User: The target is a putative transcriptional regulator from Nocardiopsaceae: MRGLGELEAAIMGALWRTEVPLSVRGVRENMVYDRDVAYTTVMTVANILFHKRLVDREKDGRAWVYWARESHAEYTARVMEEVLDTGPDPGATLLRFVERFDEEEMARLHHVFSQVRDRHVAGRTSPTVRSSTAPSATAQ

The starting design is a 63-residue minibinder: SDEAERLARRAVAHLLAGRLEDAAEAVAELKSYLDENPGDEDDFDEYERLFEENGFDFYQYFL

Backbone model:
Amino acid sequence: MRGLGELEAAIMGALWRTEVPLSVRGVRENMVYDRDVAYTTVMTVANILFHKRLVDREKDGRAWVYWARESHAEYTARVMEEVLDTGPDPGATLLRFVERFDEEEMARLHHVFSQVRDRHVAGRTSPTVRSSTAPSATAQ
Amino acid sequence: SDEAERLARRAVAHLLAGRLEDAAEAVAELKSYLDENPGDEDDFDEYERLFEENGFDFYQYFL
């Protein structure tokens, strides 16, 4: 995960994979990490992510529950855009990136392109408005 | 629990008095308690508020 420390990435991964709000214990139980991580360490890093505006939290009963503000795809797209904008020629960079795609990846891109084009036909709107979607929050 | 709250109050009291080594000990005990009792103390906003009300950042002490 570009821009995230190892533990931050593990926590975000748990939240993205589960797609439901999680308590600190829930995050700890759903993380993929190469060693045990103390409860208070997960608690602290989850709240660092909250202050970084990468996750939100709310009370569900007595416990805070956390969820990612952006989907994994939305976050990754934002990071890709940032990286793309650091270079002198974004067009050349995109060409090199797409040239690496195999047939399965190209088929997915074609499908995605069709979906975006259908959205433009239906909506007639400017492309790309960043938005965050509040999740359906059910505490466990 | 009463134990976690007692440890948090003790840590803040030591911080206010400038007894940093004693405060670090109280924080270490609080961390151990919470790590050993995660189901009992999921609600840490009370400890967070106690630290913040006294001018201390709770999360600074828990990395």
């Amino acid at each position: 995960m570009r821009g995230l420390g190892e533990l931050e990435a593990a926590i975000m991964g748990a939240l993205w994979r589960t797609e439901v709000p999680l308590s600190v214990r829930g995050v700890r139980e759903n993380m993929v990490y190469d060693r045990d991580v103390a409860y208070t360490t997960v608690m602290t890093v989850a709240n660092i992510l909250f202050h970084k505006r990468l996750v939100d939290r709310e009370k569900d009963g007595r416990a805070w529950v956390y969820w990612a503000r952006e989907s994994h795809a939305e976050y990754t797209a934002r990071v890709m855009e940032e990286v793309l904008d650091t270079g002198p020629d974004p067009g050349a960079t995109l060409l090199r990136f797409v040239e690496r795609f195999d047939e399965e990846e190209m088929a997915r891109l074609h499908h995605v392109f069709s979906q975006v084009r259908d959205r433009h036909v239906a909506g007639r709107t400017s492309p790309t408005v960043r938005s965050s979607t509040a999740p359906s929050a059910t505490a466990q | 629990s009463d134990e976690a709250e007692r440890l948090a109050r003790r840590a803040v009291a030591h911080l206010l008095a400038g007894r940093l080594e004693d405060a670090a000990e109280a924080v270490a005990e609080l961390k151990s308690y919470l790590d050993e009792n995660p189901g009992d103390e999921d609600d840490f906003d009370e400890y967070e508020r106690l630290f913040e009300e006294n001018g201390f950042d709770f999360y600074q002490y828990f990395l």

Where is the site?

Reply: It spans the target's helical residues R25, R28, Y39 to T41, M43 to V45, N47, I48 and H51, strand residues R57, K59, A63, W64 and Y66, and loop residues A38 and R62. The starting binder has no reliable pose. All structures and binding effects here, however plausible, are predictions rather than measurements.

User: What do D35E and D42L do, in the binder's second and third helices?

Reply: The mutant scores below the start. Lengthening one acid and making another hydrophobic leaves the pose uncertain, so no contacts explain the drop.

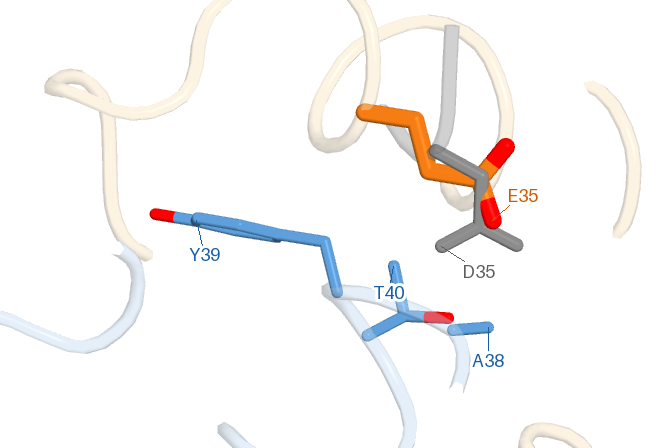
D35E near target A38, Y39 and T40, with the old side chain gray, the new one orange and target residues blue. Each close-up shows one of several predicted models, with close polar atoms joined by dashes; only those that persist from model to model count as bonds in the text.

User: And D42F with Y59Q, in the binder's tail loop?

Reply: Predicted affinity decreases. One ring is added and another removed, still without a dependable pose.

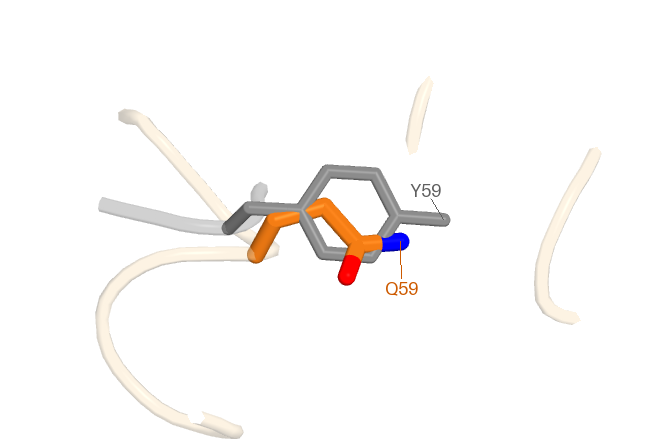
Y59Q, with the old binder laid onto the new pose and no target residue close enough to draw.

User: What about D43W and F62N?

Reply: The pair is predicted to be damaging. The third helix gains an aromatic and the tail loses one, but docking stays unresolved.

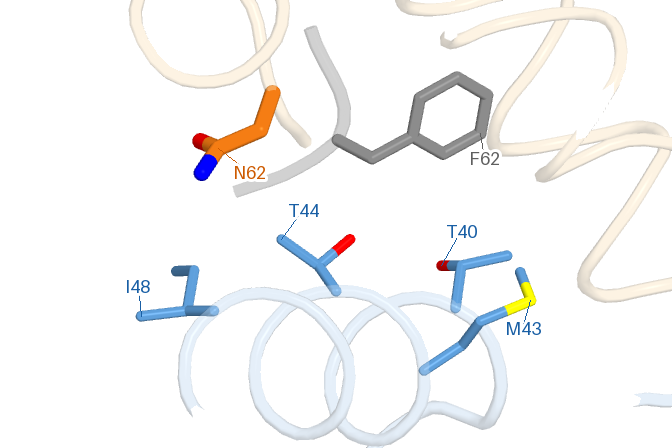
F62N beside target T40, M43, T44 and I48.

User: D35I with D43Q?

Reply: This mutant is predicted to bind worse. Removing these two negative charges yields no trustworthy interface, and the start remains the current lead.

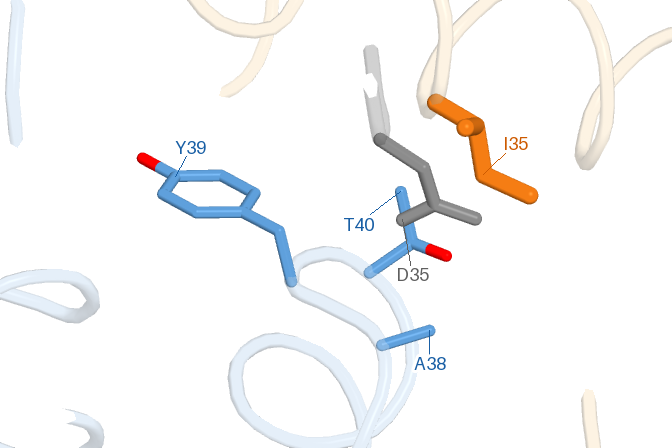
D35I near target A38, Y39 and T40.

User: What happens with E41D and D45F, both in the third helix?

Reply: Predicted affinity increases, and this becomes the current lead. A defined pose appears: D41 hydrogen-bonds to target Y39 and rests against M43, while F45 lies against target R57 and W64. A short acid and a ring plausibly suit this mixed polar and aromatic surface, though their contributions cannot be separated.

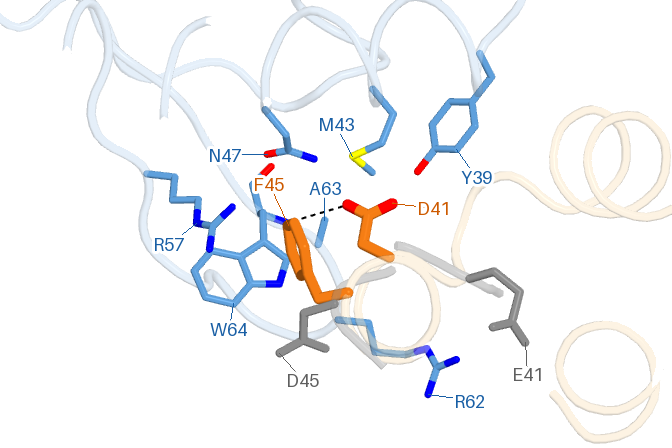
E41D and D45F near target Y39, M43, R57 and W64, with the old binder laid onto the new pose.

User: What if we then make D41Y?

Reply: It is predicted to impair binding. The hydrogen bond to target Y39 and the M43 contact disappear, and the tyrosine only grazes Y39. The ring is probably too bulky to take aspartate's place.

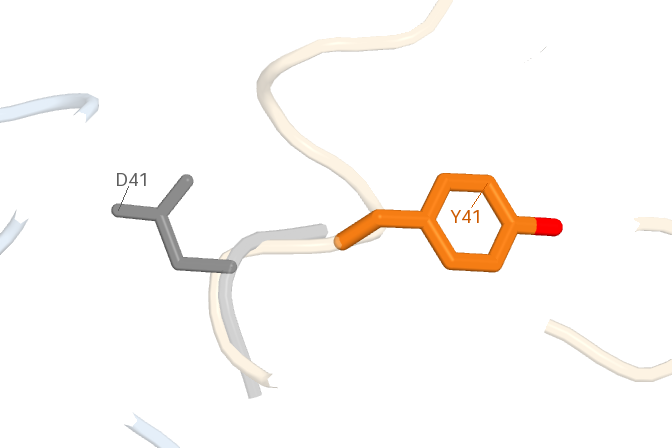
D41Y, with the old binder laid onto the new pose and no target residue within drawing range.

User: How about A26D in the second helix and P38E in the following loop?

Reply: The mutant is predicted to bind far better, and both mutations join the current lead. Like the proline, E38 leans on target Y39, but it adds a salt bridge to R28. Binder D40 and D41 also gain contacts with target R62 and W64, while D35 leaves T40. Position 26 has no lasting target contact either way, so E38 is the likelier cause, though it is not isolated.

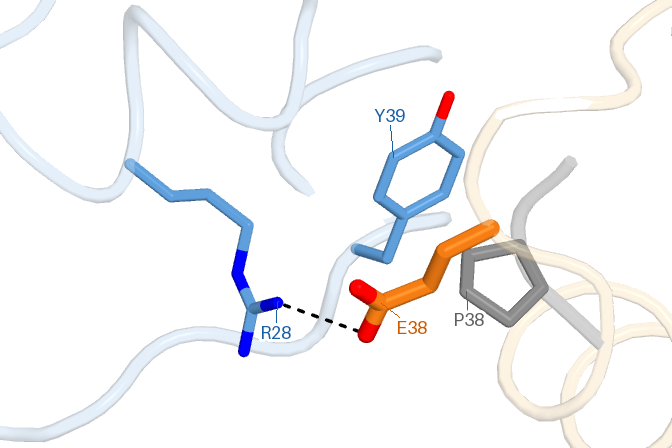
P38E beside target R28 and Y39.

User: What do Y59S and F62Q do to the tail?

Reply: Predicted affinity decreases sharply. Y59 lies across target T44, N47, I48 and H51, whereas serine merely brushes T44 and N47. Position 62 still hydrogen-bonds to T44, but binder L63 loses target I48. Small or polar residues probably leave this helix face poorly covered.

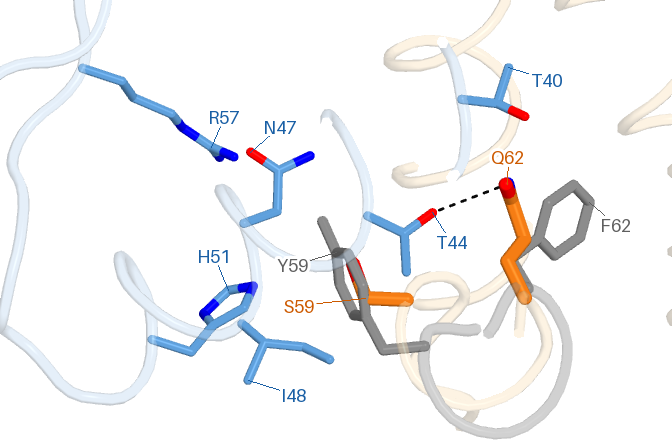
Y59S and F62Q near target T40, T44, N47, I48 and H51.

User: And F44D, in the third helix?

Reply: It is predicted to be very damaging. F44 sits against target M43 and T44, while aspartate only skims K59 and R62. The pose shifts, and binder D40 swaps its salt bridge from target R62 to R25. A charge seems a poor substitute for this nonpolar contact.

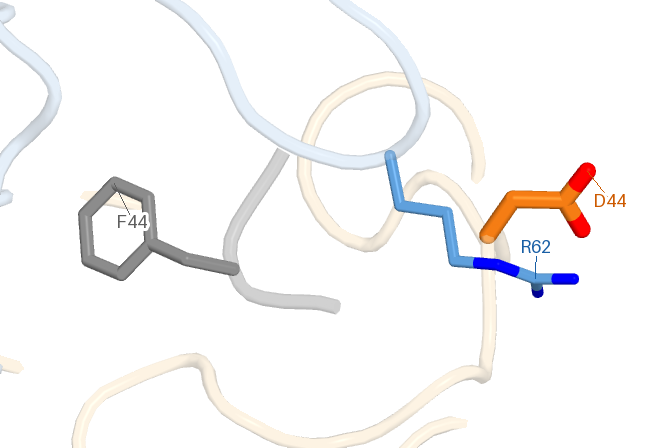
F44D near target R62, with the old binder laid onto the new pose.

User: What about G39A, in the loop before that helix?

Reply: It scores below the current lead. Glycine's backbone hydrogen bond to target Y39 gives way to alanine packing there. The binder shifts, losing the bridge from its D40 to target R62, which suggests that even a methyl group disturbs the loop.

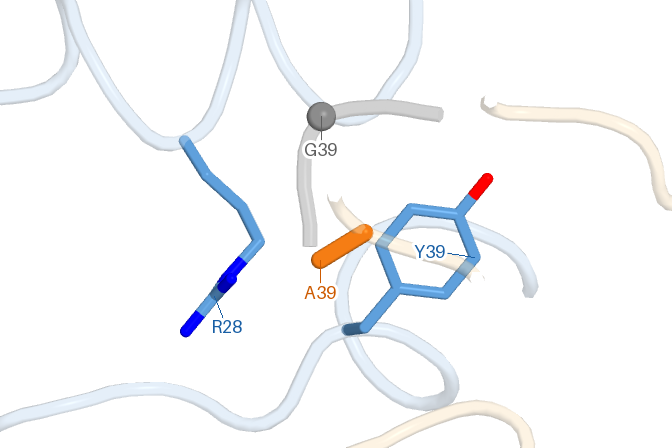
G39A near target R28 and Y39, with the old binder laid onto the new pose.

User: What does F45W do?

Reply: It is predicted to be tolerated, scoring about the same, and F45 stays. Phenylalanine touches target M43, N47 and W64; tryptophan keeps W64 and reaches K59 in a shifted pose. Binder D42 gains a hydrogen bond to target S23 as G39 loses its bond to Y39, so gains and losses may cancel.

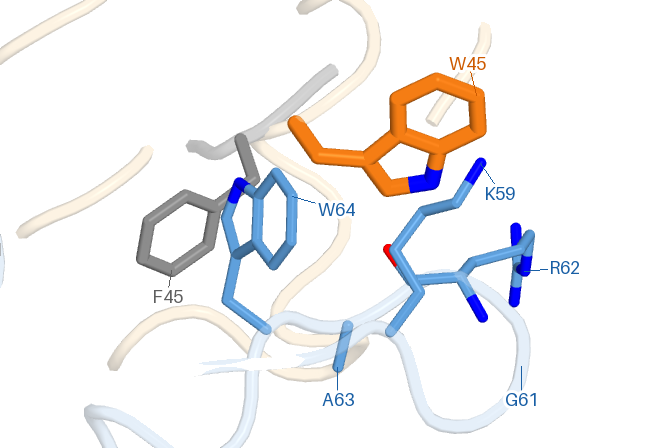
F45W near target K59, R62 and W64, with the old binder laid onto the new pose.

User: R9D in the first helix, with Y59P?

Reply: This mutant is predicted to bind much worse. Proline retains only I48 of the tyrosine's target contacts, and binder F62 loses its backbone hydrogen bond to T44. Position 9 stays off the interface, which points toward Y59P, although R9D could affect the fold.

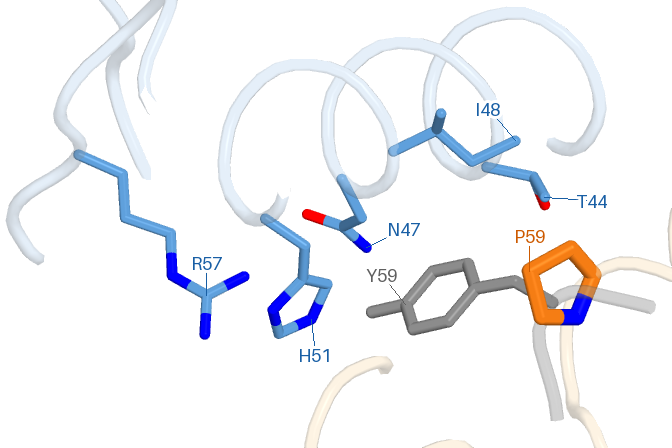
Y59P beside target T44, N47, I48 and H51.

User: How does E48K fare, in the third helix?

Reply: It is predicted to be advantageous and enters the current lead. Both side chains hardly reach target H51, so direct contact does not explain the gain. The effect may be indirect: binder Y59 gains a hydrogen bond to H51 and F62 settles against target T40, though D35 and L63 lose contacts.

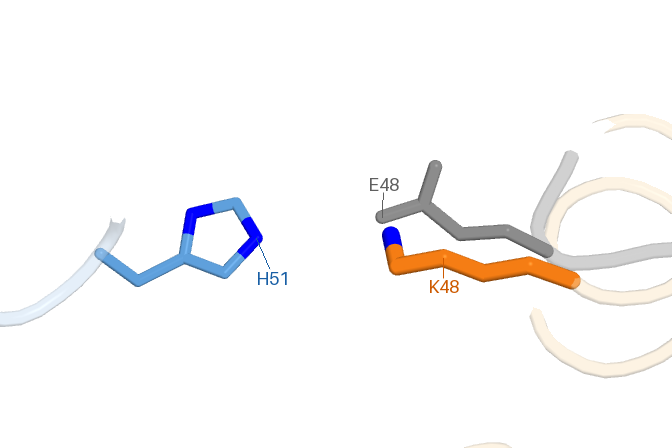
E48K near target H51.

User: What about L34Q, in the second helix, with F45S?

Reply: Predicted affinity decreases steeply, and no reliable pose remains. In the current lead, L34 rests on target T40, and F45 on N47 and W64. Losing hydrophobic packing probably matters, but either mutation could be responsible.

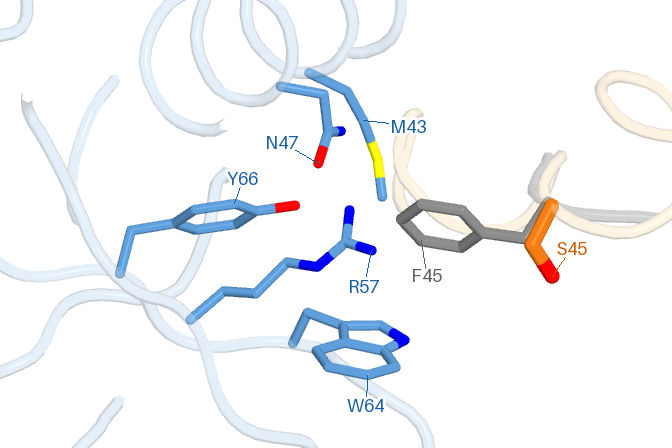
F45S near target M43, N47, R57 and W64, with the mutant laid onto the earlier pose.

User: And D40N in the loop, with F44W?

Reply: The pair scores far below the current lead. Neutral N40 loses the salt bridge to target R62 and only grazes R25. W44 keeps target M43 but trades T40 and T44 for N47, and binder G39 and D41 lose their hydrogen bonds to Y39. Lost charge, added bulk or both may be at fault.

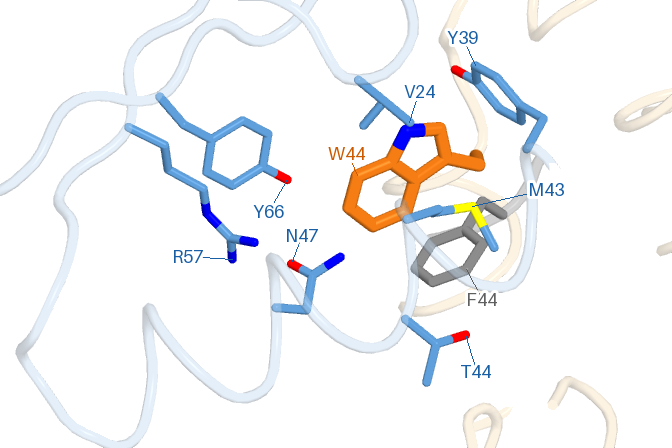
F44W among target Y39, M43, T44 and N47.

User: What does G39V do?

Reply: It is predicted to impair binding. Valine keeps the backbone bond to target Y39 and adds packing on M43, but binder E38 loses its bridge to R28, and D41 its bonds to Y39 and R62. As with alanine, a side chain here appears to displace the neighbouring acids.

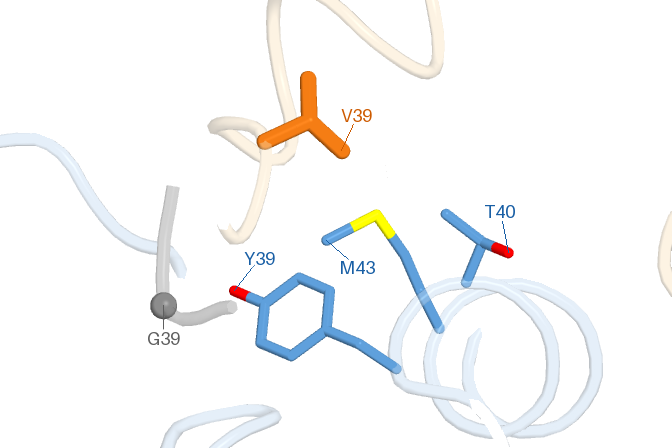
G39V near target Y39, T40 and M43, with the old binder laid onto the new pose.

User: How about F44M?

Reply: Predicted affinity decreases greatly. Of phenylalanine's target partners T40, M43 and T44, methionine keeps only M43, and binder D40 loses R62. Hydrophobicity alone seems insufficient without the ring's shape.

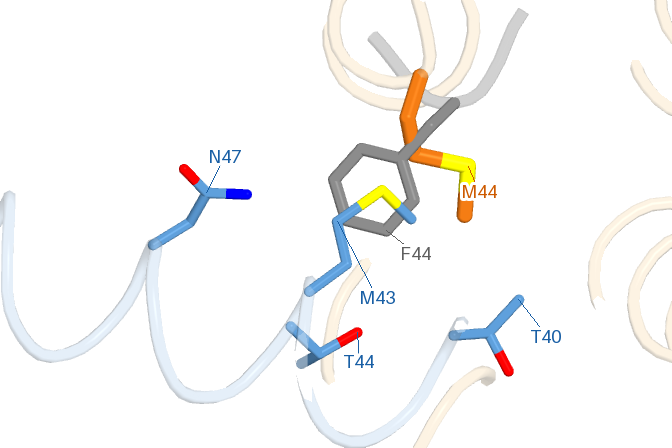
F44M beside target T40, M43, T44 and N47.

User: F44H together with Y59Q?

Reply: They are predicted to be highly damaging. Histidine likewise holds only target M43. Glutamine keeps T44 and I48 but loses N47 and H51, including the hydrogen bond. Both replacements probably cover too little surface, though their effects are not separated.

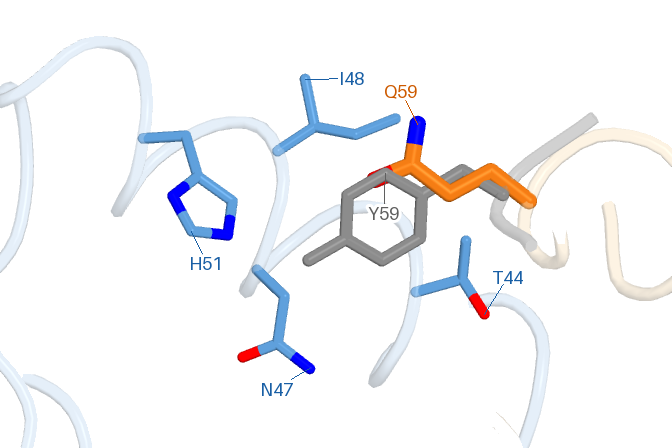
Y59Q beside target T44, N47, I48 and H51.

User: And Y59W with F62L?

Reply: The mutant is predicted to bind far worse. Tryptophan moves toward target M43, giving up I48 and H51. Leucine lacks F62's packing on T40 and backbone bond to T44, only brushing M43 and T44. The tail's fit seems to need more than nonpolar bulk.

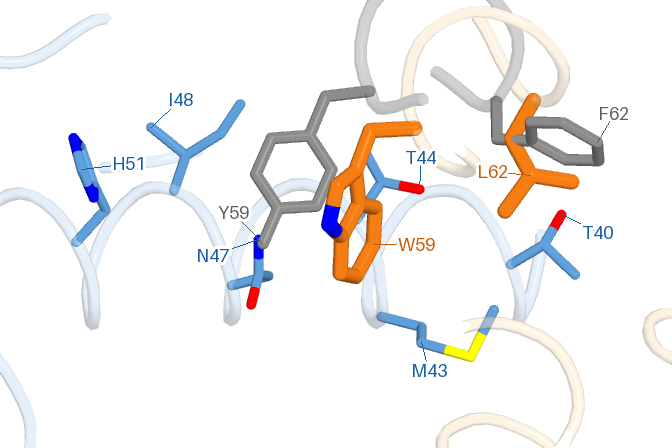
Y59W and F62L near target T40, M43, T44, I48 and H51.

User: Which design comes out best?

Reply: The one carrying A26D, P38E, E41D, D45F and E48K, which has a confident modelled interface and is predicted to bind far better than the start: SDEAERLARRAVAHLLAGRLEDAAEDVAELKSYLDENEGDDDDFFEYKRLFEENGFDFYQYFL

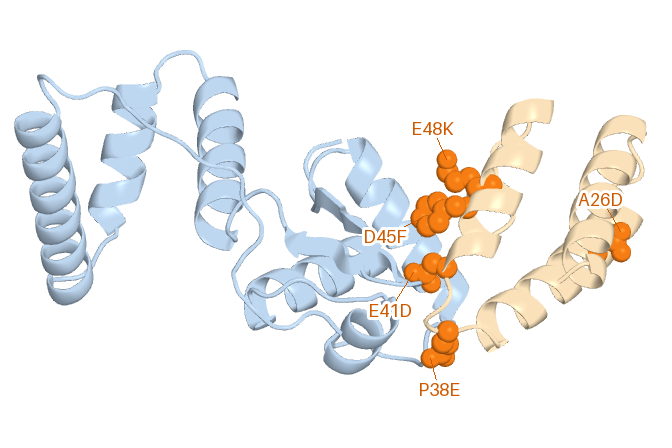
The final complex, with the target pale blue, the binder pale orange and side chains that differ from the start as orange spheres.

User: What does this target want from a binder?

Reply: The predictions favor an acidic stretch beside aromatic packing. Binder E38 pairs with target R25 and R28, D40 with R62, and D42 with K59. A compact D41 hydrogen-bonds to target Y39 and the backbone of R62 and W64, and glycine suits binder position 39.

They favor phenylalanine at binder 44, against target T40, M43 and T44, and phenylalanine or tryptophan at 45, against W64. Binder Y59 covers target T44, N47, I48 and H51, while L34, D35 and F62 meet T40, although these four are only ever mutated in pairs with another change. Lysine is preferred to glutamate at binder 48, perhaps indirectly.

They disfavor a side chain at binder 39, a bulky ring at 41, swapping out F44, and trading the tail's Y59 and F62 for polar or differently shaped residues.